# Mutational analysis of a nanobody against a family 25 carbohydrate binding module protein

The target was a carbohydrate binding module family 25 domain-containing protein from Bacillota.

Target sequence: MLRNSNNEYEQNGLSIQPATPHPNSTVKIAYHGLLAQSGAHGLYAHVGFGRDWNHAQDFKMTKKSNIYEADVPVLRADTLNIAFKDCADNWDNNSGRNYSFDIGH

Starting nanobody, numbered sequentially along the chain: QVQLVESGGGLVQPGGSLRLSCAASGFSLRNKLMTWVRQAPGKGPEWIAVIINEVARNRTDSTKGRFTISRDNAKNTLYLQMTSLKPEDTALYYCAKEGPARGGLGYRGPGTQVTVSS

A model of the two together, with the target as the first chain:
């Protein structure tokens, strides 16, 4: 049981732990959404901070049973933004809305 | 080079059914994440459903159970089967390939109009 997870996007197969990421800490991203369920080889979390996606970079995800995970350092900003991509140029960007989580102070 | 062309729209009475088609050329639908989107006049776009390989998800509660996304890889064609149509389903329907983060849709077709009216 994953206590203190943020499950806002549970229907999309995405959760993060802890529920509220804080600057200078690490957040665990757990994904079993569309790209994971499609049998994709190699998934990346594309992560950026704030409305302009500052310091955007890709984190290679590790498959653990049927769930892909990545540990991501949290920068000081208003939001943590995530989209997922595979090696075949497919994106799970939540129909253009992406996945966004408030960052604590 | 890459093209998506929708067809199958039209005028239908409430309770009716339609099957929309989206013919893809210039790329294969196999292993591609595809979506159907609708837009009614004066409203923002509404994602209906998405599909990649054998995995499909409904994205809009009001169409859940009534609309089904599918594909035929041999014909390189995406489908939206619509049943129990209601006047609020009236919209321009188009298929699209998802774009990168912040990029919205990568490619979309011009759409096919569905009008549900007595």
């Amino acid at each position: 049981m994953l206590r203190n997870s943020n499950n806002e996007y549970e229907q999309n197969g995405l959760s993060i732990q802890p529920a509220t990421p804080h600057p200078n800490s690490t957040v665990k991203i757990a994904y079993h959404g569309l790209l994971a369920q499609s049998g994709a080889h190699g998934l990346y979390a594309h992560v950026g901070f704030g409305r302009d996606w500052n310091h955007a970079q890709d984190f290679k995800m590790t498959k653990k049973s049927n769930i892909y995970e990545a540990d991501v350092p949290v920068l000081r900003a208003d939001t943590l933004n995530i989209a997922f991509k595979d090696c075949a140029d497919n994106w799970d960007n939540n129909s253009g809305r992406n996945y966004s989580f408030d960052i604590g102070h | 080079q890459v093209q998506l062309v929708e067809s199958g729209g039209g005028l239908v009475q409430p309770g009716g059914s339609l099957r929309l088609s989206c013919a893809a050329s210039g790329f294969s639908l196999r292993n591609k994440l595809m979506t159907w989107v609708r837009q009614a006049p004066g409203k923002g776009p509404e994602w209906i459903a998405v599909i990649i390989n054998e995995v499909a998800r409904n994205r809009t509660d009001s169409t859940k159970g009534r609309f089904t996304i599918s594909r035929d890889n041999a014909k390189n064609t995406l489908y939206l089967q619509m049943t129990s149509l209601k006047p609020e389903d009236t919209a321009l329907y188009y298929c699209a390939k998802e774009g990168p983060a912040r990029g919205g849709l990568g490619y979309r077709g011009p759409g096919t109009q569905v009008t549900v009216s007595s």

All structures and binding outcomes described here were computed rather than measured.

## Round 1: P100M

P100M was predicted to be neutral relative to the starting design, which remained the reference. In CDR3, Pro100 had rested against target Trp91 and made a backbone hydrogen bond to target Asn93, whereas methionine only grazed them. Neighboring hydrogen bonds also disappeared, although new packing between binder Arg102 and target His46 may have compensated.

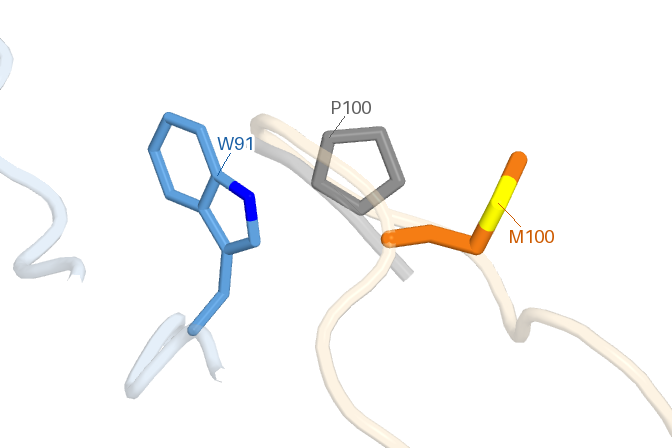
P100M beside target Trp91, with the old side chain in gray, the new one in orange and the target in blue. In every panel, a dashed line is a polar contact in that particular model; the text follows the consensus of the predictions, so the two can differ.

## Round 2: I52E+E98Q

I52E+E98Q was expected to reduce affinity. Ile52 in CDR2 had packed against target Ser38 and Asn90, while Glu98 in CDR3 made only marginal contact. The variant could not be placed reliably. Burying a charge at position 52 was a plausible cause, but the mutations were not tested separately.

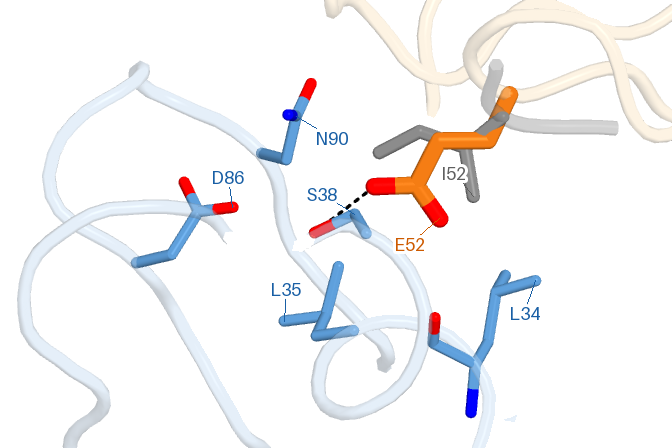
I52E among target Leu34, Leu35, Ser38, Asp86 and Asn90.

## Round 3: R102K

R102K had no appreciable predicted effect. Lysine preserved the packing of this CDR3 position against target Trp53 but lost the hydrogen bond to the backbone of target Asp52, suggesting that this bond contributed little.

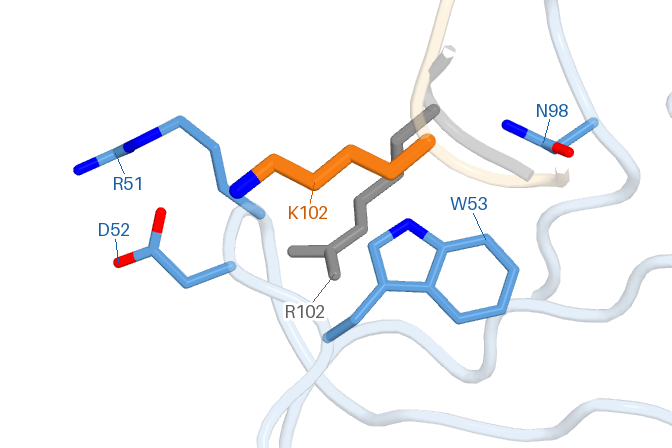
R102K near target Arg51, Asp52 and Trp53.

## Round 4: L33V+A101S+R102G

L33V+A101S+R102G was predicted to destabilize the complex. Leu33 in CDR1 had contacted target Asn90, binder Ala101 and Arg102 had lain against target Trp53, and Ala101 also reached target Trp91. Shorter or more polar side chains may have weakened this packing, but no dependable binding mode emerged to confirm it.

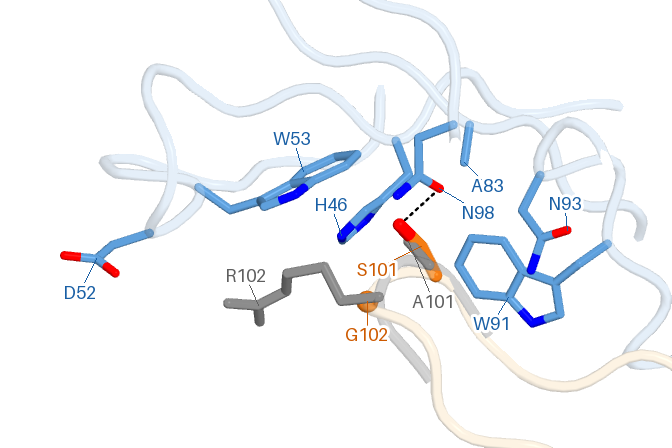
A101S+R102G near target Asp52, Trp53 and Trp91.

## Round 5: E98P

E98P was predicted to be beneficial, and this variant became the reference. Like glutamate, proline only brushed target Trp91 and Asn93. However, the backbone of binder Gly104 gained a hydrogen bond to target Asn93 as that of binder Pro100 lost its own. Proline may have acted by restraining CDR3 in a suitable conformation.

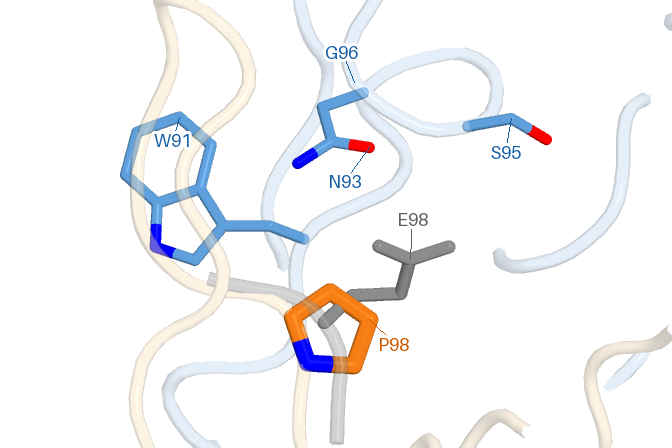
E98P near target Trp91, Asn93 and Ser95.

## Round 6: N31R+N53R+V55A

The predicted effect of N31R+N53R+V55A was negative. Binder residue 31 kept its backbone bond to target Asn90, Arg53 in CDR2 hydrogen-bonded to target Ser38, and binder Lys97 gained a salt bridge with target Asp89. Alanine, however, gave up the packing of Val55 against target Leu34, Gln37 and Ser38, a loss that may have outweighed the polar gains.

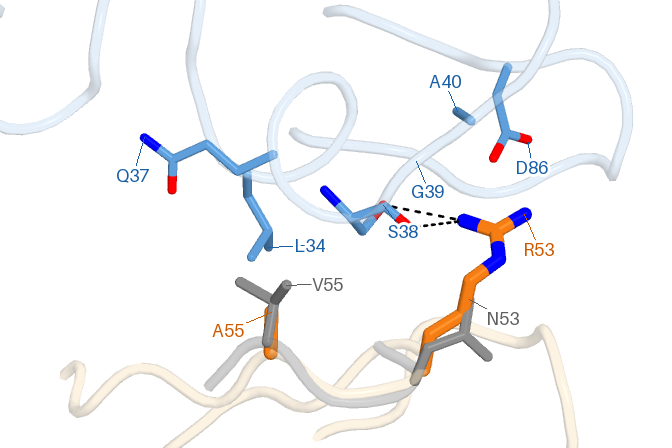
N53R+V55A beside target Leu34, Gln37 and Ser38.

## Round 7: N31K+R59F+G99M

N31K+R59F+G99M was predicted to be deleterious. Binder Lys31 retained the backbone bond to target Asn90, and binder position 59 remained peripheral. Replacing Gly99 removed its backbone hydrogen bond to target Asn93, a possible cause that this combination did not isolate.

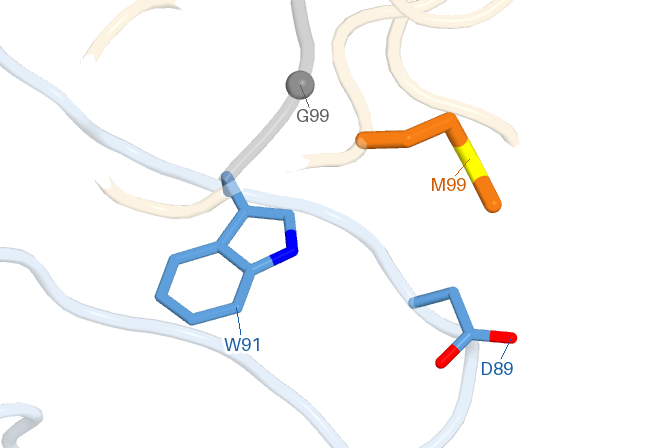
G99M near target Asp89 and Trp91.

## Round 8: V50I

A reduction in affinity was expected for V50I. Both side chains at this CDR2 position packed against target Leu34, and binder Arg59 gained hydrogen bonds to target Asn94 and Ser95. The contacts did not explain the result.

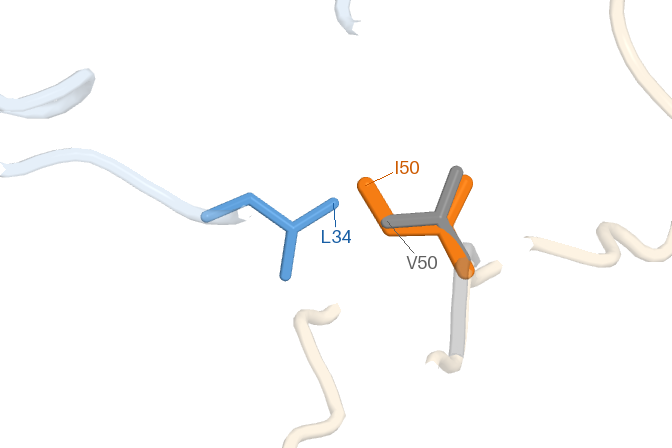
V50I beside target Leu34.

## Round 9: L33E+R59L+G104E

L33E+R59L+G104E was predicted to destabilize the complex severely. In the reference, binder Leu33 packed against target Leu34 and Asn90, binder Gly104 bonded through its backbone to target Asn93, and binder Arg59 was barely engaged. The variant's placement was uncertain. A carboxylate probably suited neither the nonpolar contact nor the loop position held by glycine.

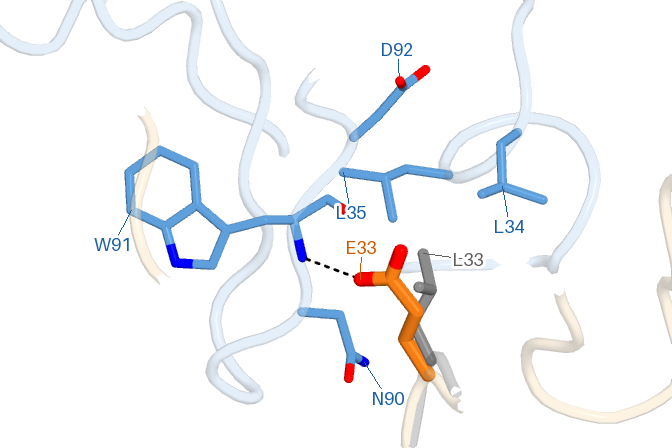
L33E among target Leu34, Asn90, Trp91 and Asp92.

## Round 10: K32Q+I52L+A101G

K32Q+I52L+A101G was expected to enhance affinity and joined E98P in the reference. Binder Gln32 lightly touched target Ala88 and Asn90, while binder Leu52 kept packing against target Ser38 but no longer against Leu34 or Asn90. Binder Gly101 lost alanine's contacts with target Trp53 and Trp91, and binder Arg102 also left Trp53. These losses did not account for the improvement, and no single mutation could be credited.

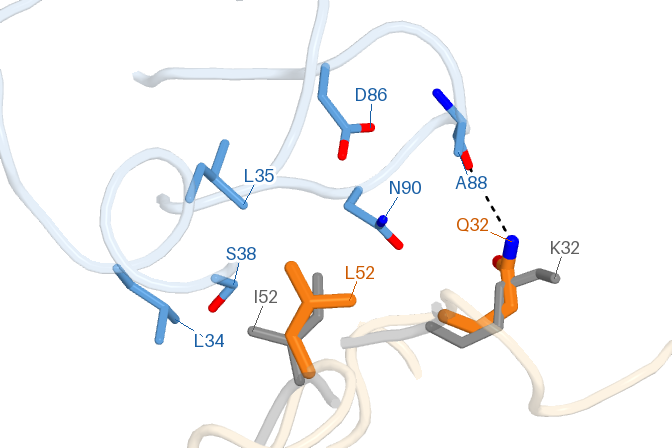
K32Q+I52L near target Leu34, Ser38, Ala88 and Asn90.

## Round 11: N31G+Q32K+P98M

For N31G+Q32K+P98M, the predicted effect was strongly negative. Binder Gly31 kept the backbone bond to target Asn90, but the nanobody shifted. Its Arg57 and Lys97 lost hydrogen bonds to target Gln37 and Asn90, respectively, and its Pro100 left target Trp91, although CDR3 gained other contacts. Removing the restraint of Pro98 or restoring Lys32 may have been responsible.

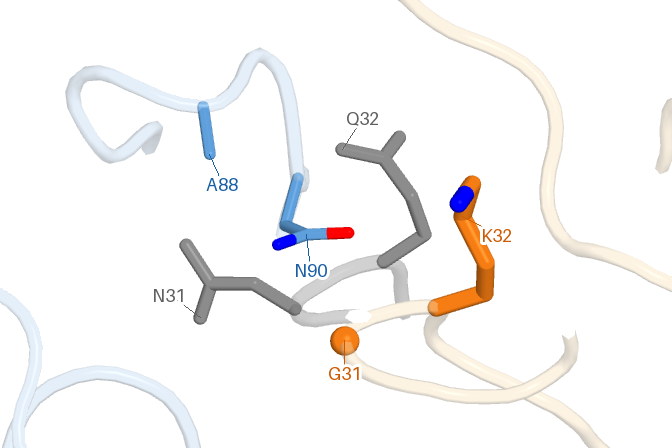
N31G+Q32K beside target Ala88 and Asn90.

## Round 12: R59N+G99F+G103S

R59N+G99F+G103S was predicted to be deleterious. Binder Asn59 gained a hydrogen bond to target Ser95, and binder Ser103 made only slight contact. Phenylalanine at position 99 lost the backbone bond to target Asn93. The nanobody moved, and its Leu33 and Val50 came away from target Leu34, again suggesting that a bulky residue 99 was poorly tolerated.

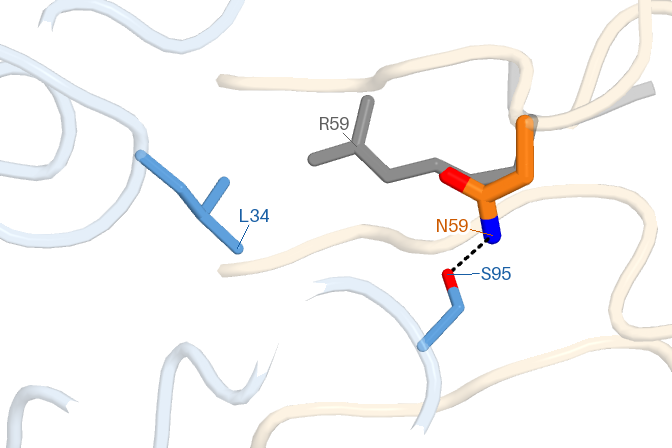
R59N near target Leu34 and Ser95.

## Round 13: G99K

G99K was expected to reduce affinity sharply. Lysine made no persistent contact, and the backbone bond to target Asn93 disappeared. As the nanobody shifted, its Leu33 lost packing against target Leu34 and Asn90, and its Lys97 lost a hydrogen bond to the latter. Together with the methionine and phenylalanine variants, this single mutation suggested that the loop needed glycine's small size or backbone freedom here.

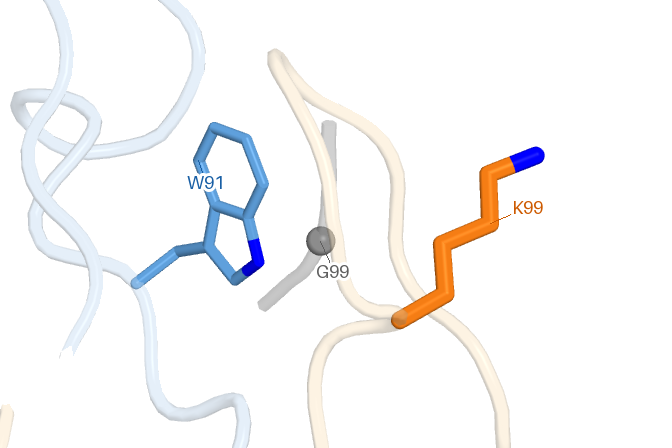
G99K near target Trp91.

## Round 14: Q32L

Q32L was predicted to destabilize the complex. Leucine touched target Ala88 and Asn90 as lightly as glutamine had, but binder Lys97 lost its hydrogen bond to target Asn90. The effect may therefore have been indirect.

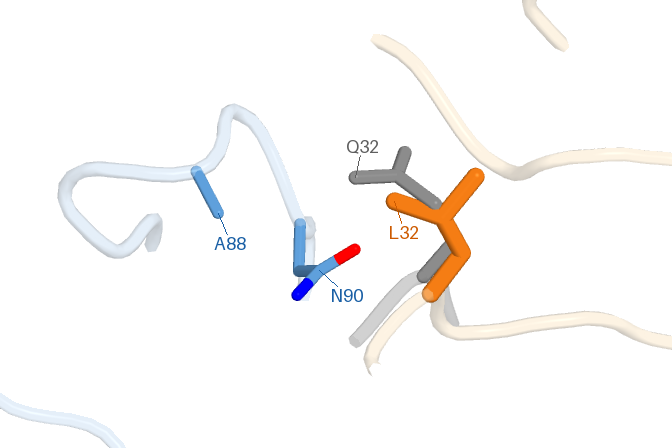
Q32L beside target Ala88 and Asn90.

## Round 15: N31D

N31D left predicted affinity essentially unchanged and was not retained. The hydrogen bond to target Asn90 persisted, consistent with a backbone interaction that did not depend on the side chain.

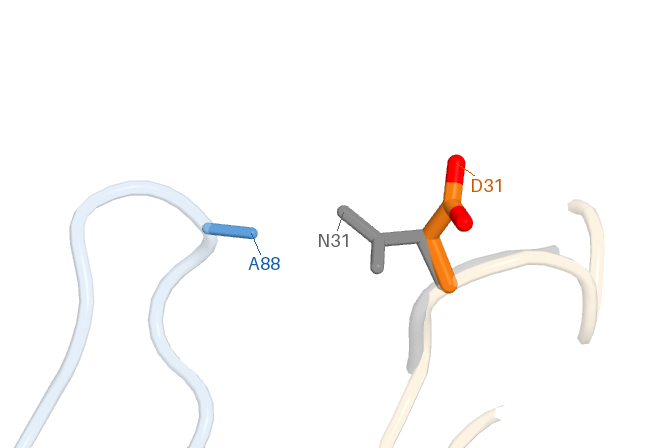
N31D near target Ala88.

## Round 16: L33M

L33M was predicted to be neutral, so the reference kept leucine. Methionine preserved the contacts with target Leu34 and Asn90 and also reached target Trp91. A flexible hydrophobic side chain apparently served about as well, with no clear benefit from its extra reach.

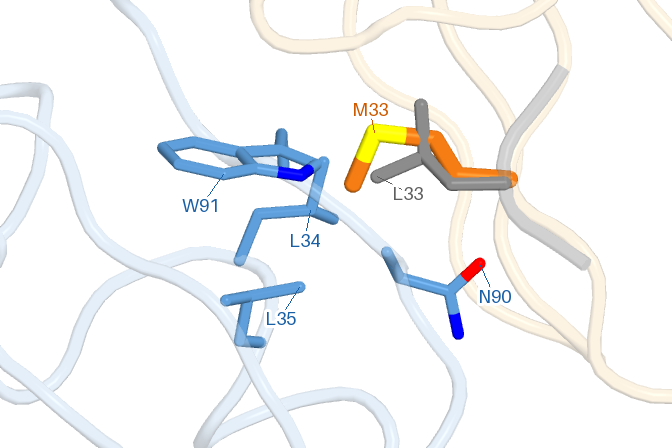
L33M among target Leu34, Leu35, Asn90 and Trp91.

## Round 17: N31G+G106D

N31G+G106D was predicted to stabilize the complex and was adopted into the reference. Binder Gly31 maintained the backbone bond to target Asn90, while CDR3 position 106 had no consistent target contact before or after. The contacts offered no explanation, and neither mutation was tested alone.

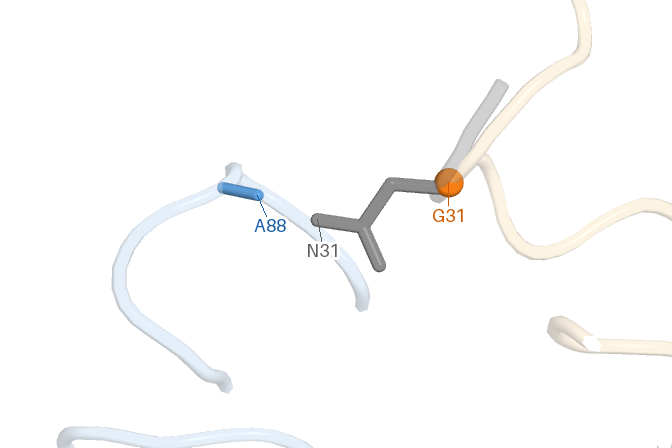
N31G near target Ala88.

## Final design: N31G+K32Q+I52L+E98P+A101G+G106D

The best design combined the mutations of rounds 5, 10 and 17. It was predicted to bind far better than the starting nanobody, and its interface was modelled with confidence.

Final sequence: QVQLVESGGGLVQPGGSLRLSCAASGFSLRGQLMTWVRQAPGKGPEWIAVILNEVARNRTDSTKGRFTISRDNAKNTLYLQMTSLKPEDTALYYCAKPGPGRGGLDYRGPGTQVTVSS

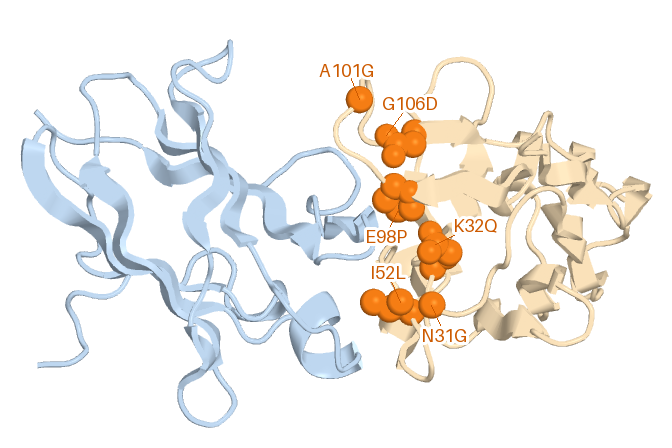
The final complex, with the target in pale blue, the binder in pale orange and the mutated side chains as orange spheres.

## What the predictions favored

Along target Asn90, Trp91 and Asn93, the predictions favored a close approach by the binder backbone. Binder residues 31 and 33 made backbone bonds to Asn90, which the Lys97 side chain also engaged. In CDR3, Gly99 and Gly104 bonded to target Asn93, and Pro100 covered target Trp91, although methionine was tolerated at position 100. Single mutations supported glycine at position 99, proline over glutamate at 98, and glutamine over leucine at 32.

Around the helical target residues Leu34, Gln37 and Ser38, the preferred binder side chains were mostly aliphatic: leucine or methionine at 33, valine at 50 and 55, and leucine at 52. Binder Asn53 and Arg57 added hydrogen bonds there, while framework Trp47 lay against target Ser95 and Gly96. Packing against target Trp53 appeared dispensable.

The predictions argued against large residues at binder position 99 and isoleucine at 50. Less certainly, because the evidence came from combined mutations, they also disfavored glutamate at 33, 52 or 104 and alanine at 55. Added side-chain hydrogen bonds were no guarantee of improvement, and the favored designs preserved the backbone bonds to target Asn90 and Asn93 from binder positions 31, 33 and 99.